The target is a clan AA aspartic protease from unclassified Bacteroidota.

Target sequence: MPETKEAPRLTRNPDDCMGEIRAAMQLENADDRAVFERGYAGEDEIRTVETEGVVDTGSRPGLVIPRGLADRLGVRTQHTTEVGYADGRTATLDVVGPINVTIEERTIVVDAFVLPEDGVPLIGQIVLERLDLRADCAEQRLVAPPESPDGPVLPIR

Starting minibinder: SEALEVAEESLRFMRYIYENGEEYSEEIDEKFREYSRRLVRLVNNPEIDLSYLGYLFLRFADAEDRDEAEYYLREVVEYLEFIVRALRRAGQ

In silico complex, binder last:
């Protein structure tokens, strides 16, 4: 997938995260994983993609991926929804999943909105919150908060 | 072919389960895992998605009520019918 051009910095304020933060992530078809774990299919049938996403805390749905990546994962369309862009336009996007998302050795399950065009995956605030990761403007990367340096707080099963 | 024979055997079993209104059980699960293992080994056909078959059965196994269970069991039967047709078309 082609890399998007980073937006230029307007100021050098330590609290102003103007730079583009990117993170490596593994995406895995969560249904394939579950099917394998139940003994209904082989491990080599689990569809997985290694990619890079751009951190975008303005992205409400959490994870946004291009259609080609969704196709490689083989994830199912769960529903569609209308989304609004900053310029006032709206669009109807597929929501696909479930997807196991791993960033910095932390894993959660989410659905993703599908971009109708090719583009760079976006890592939204919901993903960061559930992984218990924060954007570090000085280091230009995702980091664990001091209160949970070894991983996210496990959800109640 | 051996793949077709396993697919037909699997279809007969799952159709029987569906027609008799049987509920998910460990015995049914064990039989399905056995069929899945054989199909994974024997089927080499790009039209057939064995992971999807497994997904349908998983939804049957984990169904929250009888209507959902019946829906997914029917889907399993229908996809096995497709698998059998696809294998026959390919001469497998």
């Amino acid at each position: 997938m082609p890399e998007t051009k980073e937006a230029p910095r307007l100021t050098r304020n330590p609290d102003d995260c103007m730079g583009e933060i990117r993170a490596a992530m593994q995406l895995e078809n969560a249904d394939d994983r579950a099917v394998f774990e139940r003994g209904y299919a082989g491990e080599d049938e689990i569809r997985t993609v290694e990619t890079e996403g751009v951190v975008d805390t303005g992205s409400r749905p959490g994870l946004v991926i291009p259609r080609g990546l969704a196709d490689r994962l083989g994830v199912r369309t769960q529903h569609t929804t209308e989304v609004g862009y900053a310029d006032g336009r709206t669009a109807t996007l597929d929501v696909v999943g479930p997807i196991n998302v791993t960033i910095e050795e932390r894993t959660i399950v989410v659905d993703a909105f599908v971009l109708p065009e090719d583009g760079v995956p976006l890592i939204g605030q919901i993903v960061l919150e559930r992984l218990d990761l924060r954007a570090d403007c000085a280091e230009q990367r995702l980091v664990a908060p001091p209160e949970s340096p070894d991983g996210p707080v496990l959800p109640i099963r | 072919s051996e793949a077709l024979e396993v697919a037909e055997e699997s279809l007969r079993f799952m159709r029987y389960i569906y027609e008799n209104g049987e509920e998910y059980s460990e015995e049914i699960d064990e039989k399905f895992r056995e069929y899945s293992r054989r199909l994974v080994r024997l089927v080499n056909n790009p039209e057939i998605d064995l992971s999807y078959l497994g997904y349908l059965f998983l939804r049957f196994a984990d169904a929250e009520d009888r209507d959902e269970a019946e829906y997914y069991l029917r889907e399993v039967v229908e996809y096995l019918e497709f698998i059998v047709r696809a294998l026959r078309r390919a001469g497998q």

All structures and binding outcomes here are computed predictions, and none has been measured.

## Step 1: F57M/A61S

With F57M/A61S, the predicted association is disfavored relative to the starting design. On the binder's third helix, Met57 touches target Tyr40 as Phe57 did, and Ser61 adds a hydrogen bond to target Arg38. Binder Leu58 loses Tyr40, however, so poorer packing around that ring may outweigh the new bond.

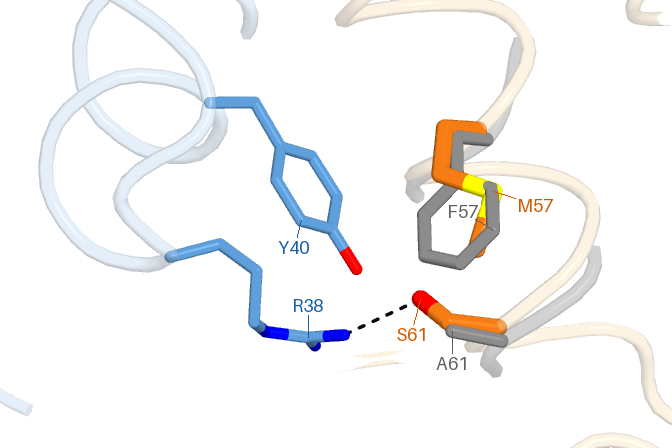
F57M/A61S beside target Arg38 and Tyr40, with old side chains in gray, new ones in orange and target residues in blue. These views use one predicted model apiece and draw its polar contacts as dashes; the text counts only contacts that most of the models share.

## Step 2: L58I/A61P

L58I/A61P is predicted to destabilize the complex greatly, and no reliable binding arrangement emerges. Binder Leu58 had rested against target Ala34, Arg38 and Tyr40. Isoleucine branches closer to the backbone and proline breaks helical hydrogen bonding, so either could disturb this part of helix 3.

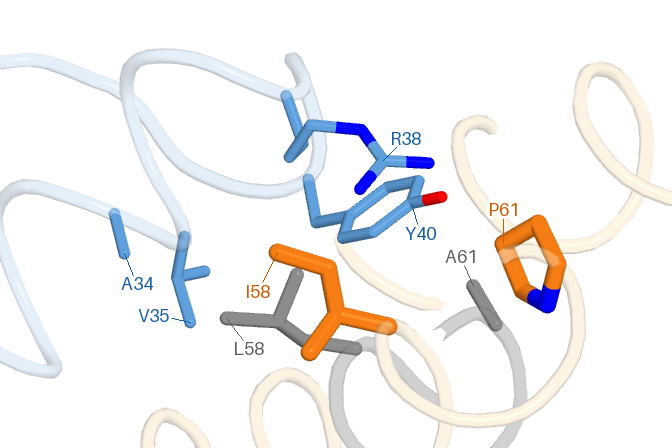
L58I/A61P with target Ala34, Val35, Arg38 and Tyr40.

## Step 3: V40R/A61M

The V40R/A61M substitutions sharply reduce modelled affinity. On binder helix 2, Arg40 presses against target Ala41 and Glu45, which valine only grazed. Binder Met61 stays marginal, and Leu58 again loses target Tyr40. The longer side chains may hinder close seating.

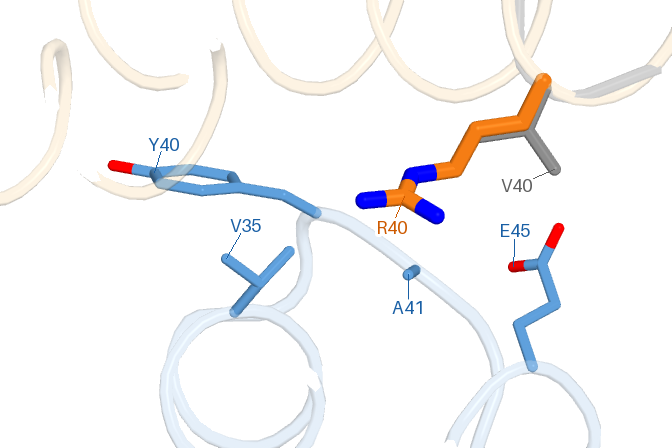
V40R near target Val35, Tyr40, Ala41 and Glu45, with the old binder overlaid on the new pose.

## Step 4: R33K/S51A/L58M/A61V

The R33K/S51A/L58M/A61V variant shows improved predicted binding and becomes the working design. Binder Met58 keeps leucine's contacts and also reaches target Val35, plausibly because its flexible chain follows the target helix better. Binder Lys33 lies against target Gly39 and Tyr40 as arginine did, while Ala51 and Val61 make only glancing contact. No swap can be credited alone.

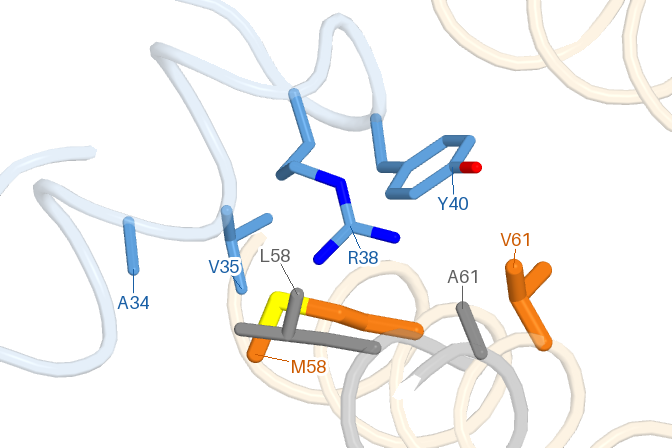
L58M/A61V with target Ala34, Val35, Arg38 and Tyr40.

## Step 5: F13Y/I17V

Modeling suggests that, upon F13Y/I17V, the binder retains about the same affinity. Both positions are on binder helix 1, and neither has a lasting contact with the target before or after. The swaps are not kept.

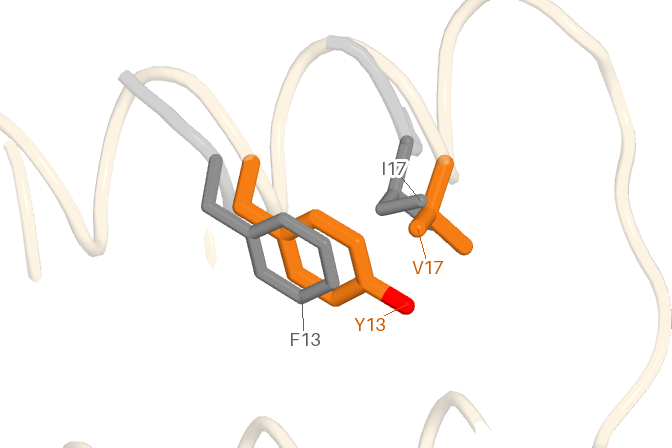
F13Y/I17V, with no target residue near enough to draw.

## Step 6: F32V/M58F

For the binder carrying F32V/M58F, the computed association is strongly disfavored, with no dependable pose. Binder Phe32 and Met58 both lay against target Tyr40. Valine may be too short to reach it, and a rigid phenylalanine may not fit where methionine bent along target Ala34, Val35 and Arg38.

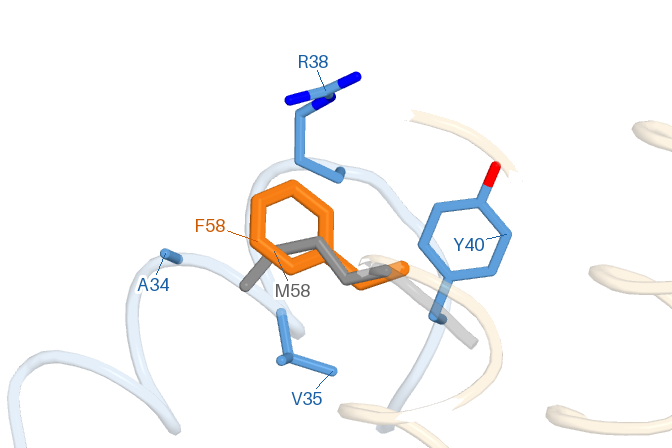
M58F with target Ala34, Val35, Arg38 and Tyr40.

## Step 7: K33E/D49T

K33E/D49T greatly destabilizes the modelled complex, and the binder docks differently. Its Glu33 pairs with target Arg157, away from Gly39 and Tyr40. In the binder loop before helix 3, neutral Thr49 cannot keep aspartate's salt bridge to target Arg47. Either change in charge could undermine the original pose.

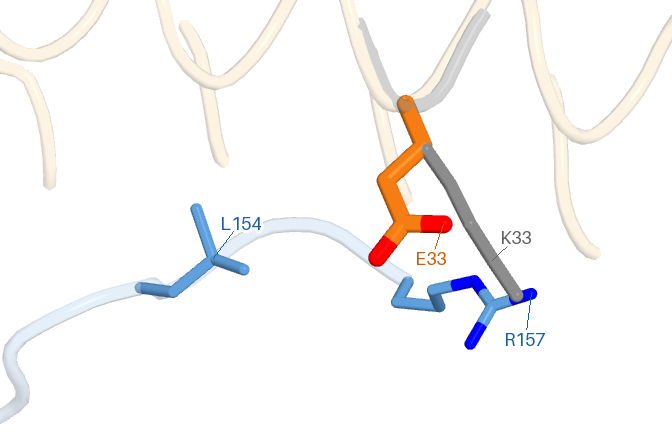
K33E near target Leu154 and Arg157, with the old binder overlaid on the new pose.

## Step 8: D29N/Y52W/F57E/V61A

The D29N/Y52W/F57E/V61A substitutions are expected to reduce affinity sharply. Binder Asn29 keeps the hydrogen bond to target Tyr40, and Trp52 still leans on target Arg76. Binder Glu57 puts a charge against Tyr40 where a hydrophobic ring was, and Phe32 loses hold of that tyrosine, which together may explain the drop.

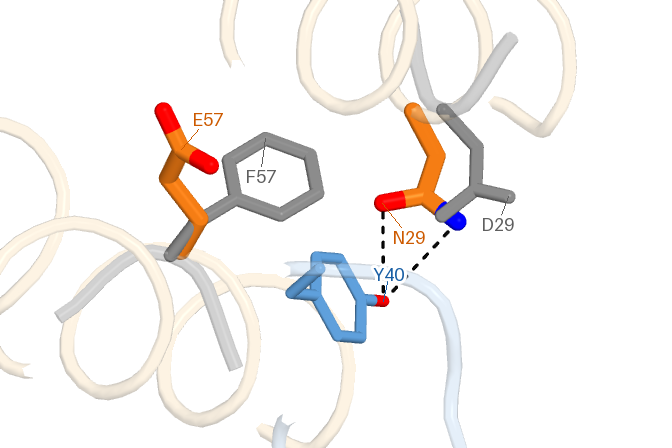
D29N/F57E around target Tyr40.

## Step 9: D29P/D49G

The D29P/D49G variant shows greatly reduced predicted binding, and its placement is uncertain. Proline cannot make binder Asp29's hydrogen bond to target Tyr40 and may distort helix 2. Glycine removes the charge that paired binder Asp49 with target Arg47.

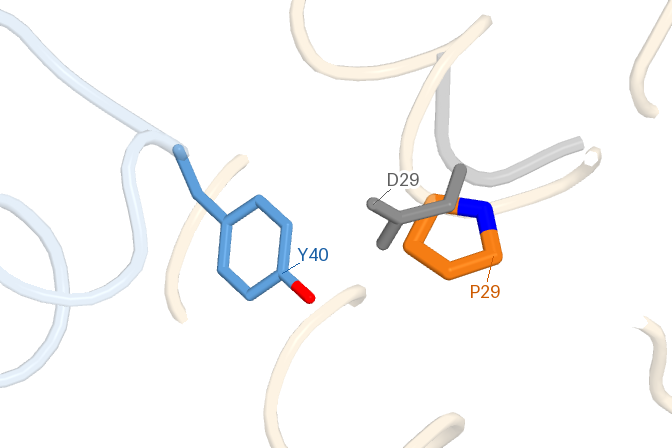
D29P beside target Tyr40.

## Step 10: F32Y/A51V/Y55F/F57P

Modeling suggests that, upon F32Y/A51V/Y55F/F57P, the binder loses much of its affinity. Binder Val51 now meets target Asp32 and Val35, Phe55 adds Val35 and Arg76 to its contact with target Asp31, and Tyr32 and Pro57 still touch target Tyr40. These contacts do not explain the loss, though proline within helix 3 is a likely liability.

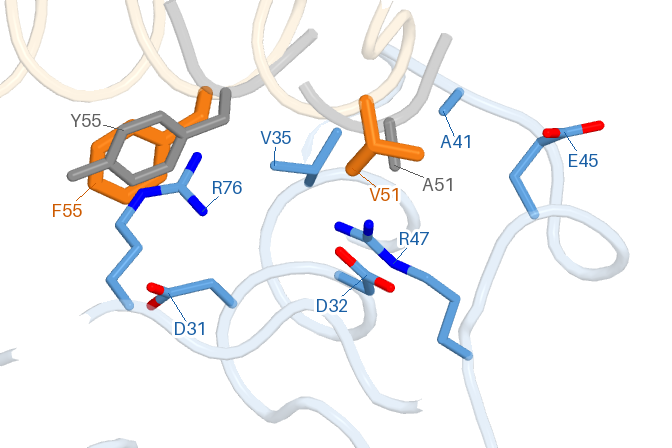
A51V/Y55F among target Asp31, Asp32, Val35, Ala41, Glu45, Arg47 and Arg76.

## Step 11: D29N/V40L

With D29N/V40L, the predicted association is disfavored relative to the working design. Binder Asn29 still hydrogen-bonds to target Tyr40, and Leu40 meets target Ala41 where valine met Gly42. Binder Ser36 loses its hydrogen bond to the Tyr40 backbone, and Asp49 its salt bridge to target Arg47. The larger leucine may nudge the binder off this loop.

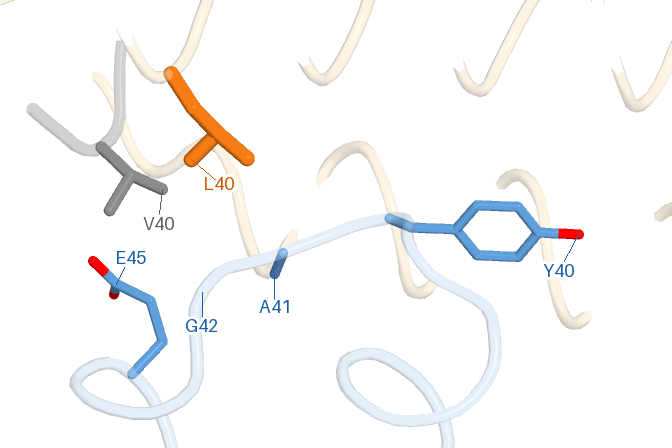
V40L with target Tyr40, Ala41, Gly42 and Glu45.

## Step 12: K33E/L50V/A51L/D62L

K33E/L50V/A51L/D62L is computed to destabilize the complex severely. The pose shifts, and none of the new side chains holds the target. Leucine cannot replace binder Asp62's salt bridge to target Arg38, and binder Met58 lets go of target Val35 and Tyr40. Both variants with Glu33 change pose, though neither tests it alone.

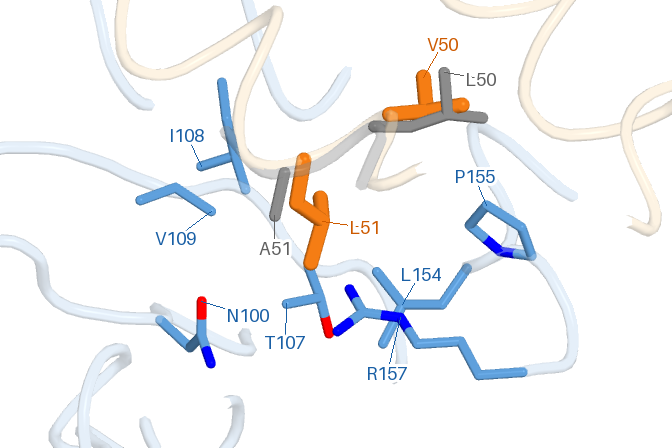
L50V/A51L near target Thr107, Ile108, Val109 and Leu154, with the old binder overlaid on the new pose.

## Step 13: S10M/V40G

The S10M/V40G substitutions enhance predicted affinity and join the working design. Binder position 10 stays clear of the target, and Gly40 gives up valine's contact with target Gly42, so new contacts do not explain the gain. Since the Arg40 and Leu40 variants both did worse, less bulk may suit this spot, although Met10 could also contribute.

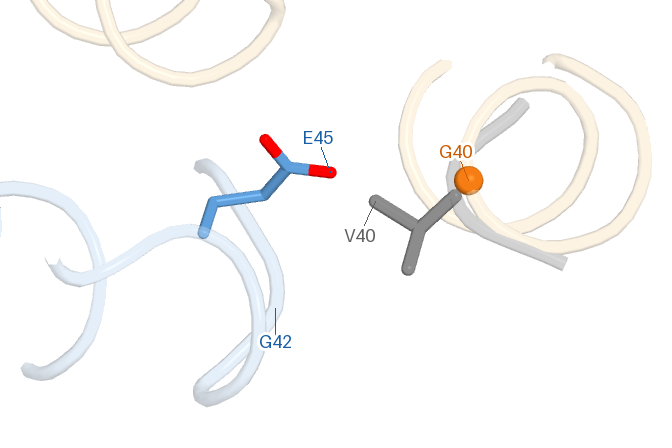
V40G opposite target Gly42 and Glu45.

## Step 14: E30R/G54A/M58L/E64R

The E30R/G54A/M58L/E64R variant shows much weaker modelled binding. Binder Ala54 presses on target Val35, Leu58 lacks methionine's contact with target Tyr40, and Ser36 loses its bond to that residue's backbone. The added methyl at 54 may crowd the interface. Binder Arg30 and Arg64 make no lasting target contact, but they shift the overall charge.

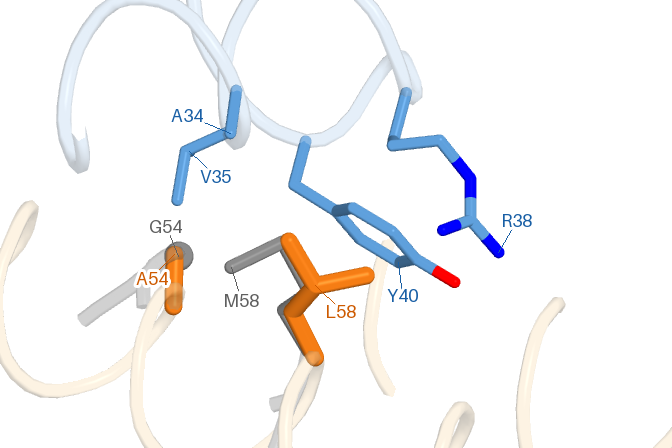
G54A/M58L with target Ala34, Val35, Arg38 and Tyr40.

## Step 15: F32L/F57W

Modeling suggests that, upon F32L/F57W, the binder loses affinity. Both new side chains touch target Tyr40, as the phenylalanines did. The contacts give no clear reason, but the smaller leucine and larger tryptophan may fit its ring less well.

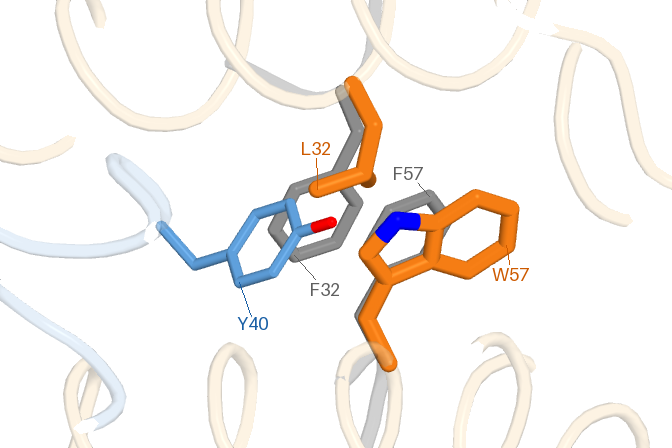
F32L/F57W around target Tyr40.

## Step 16: F32M/S36A/F57W/V61F

For the binder carrying F32M/S36A/F57W/V61F, the computed association is less favorable than for the working design. Binder Met32 and Trp57 remain against target Tyr40, and Phe61 only brushes the target. Binder Ala36 also touches Tyr40 but lacks serine's hydroxyl, so the lost hydrogen bond to the target backbone is one plausible cost.

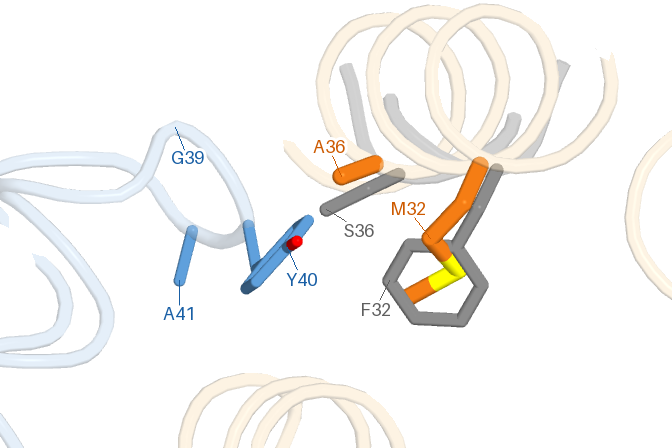
F32M/S36A with target Gly39, Tyr40 and Ala41.

## Step 17: Y16H/Y52D

Y16H/Y52D is predicted to stabilize the complex, and both swaps are kept. Binder Tyr52 only leaned on target Arg76, whereas Asp52 forms salt bridges with Arg47 and Arg76, apparently outweighing repulsion from nearby target Asp32. Binder Ala51 also settles against target Asp32 and Glu45. Binder His16 is off the interface, so Asp52 is the likelier cause, though it is not tested alone.

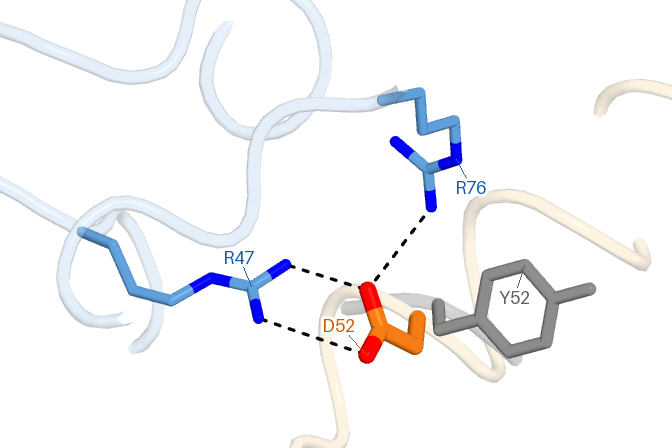
Y52D with target Arg47 and Arg76.

## Final design

The best design combines steps 4, 13 and 17. Its interface is modelled with confidence, and its predicted binding is far better than at the start.

Final sequence: SEALEVAEEMLRFMRHIYENGEEYSEEIDEKFKEYSRRLGRLVNNPEIDLADLGYLFMRFVDAEDRDEAEYYLREVVEYLEFIVRALRRAGQ

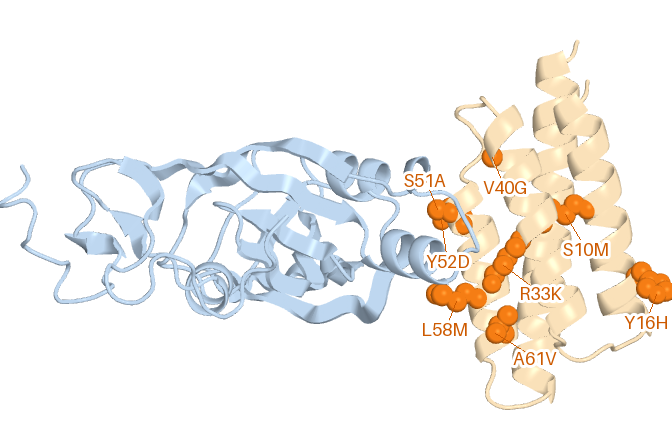
The final complex, with the target in pale blue, the binder in pale orange and side chains changed from the start as orange spheres.

## What the target wants

The predictions favor a binder that surrounds target Tyr40. Binder Phe32 and Phe57 supply aromatic packing, Lys33 lies alongside, Asp29 hydrogen-bonds to the tyrosine and Ser36 to its backbone. A flexible, hydrophobic Met58 links this site to target Ala34, Val35 and Arg38, while binder Tyr55 covers target Asp31, Val35 and Arg76.

The target's arginines call for acidic partners: binder Asp62 for Arg38, Asp49 for Arg47, and Asp52 for Arg47 and Arg76. Small residues appear to suit binder positions 40, 51 and 54.

The models disfavor variants that add bulk at those small positions, put proline in the binding helices, remove the binder's salt-bridging aspartates, place glutamate at 33 or replace the phenylalanines flanking target Tyr40. Because every step combines swaps, these single-position preferences remain inferences.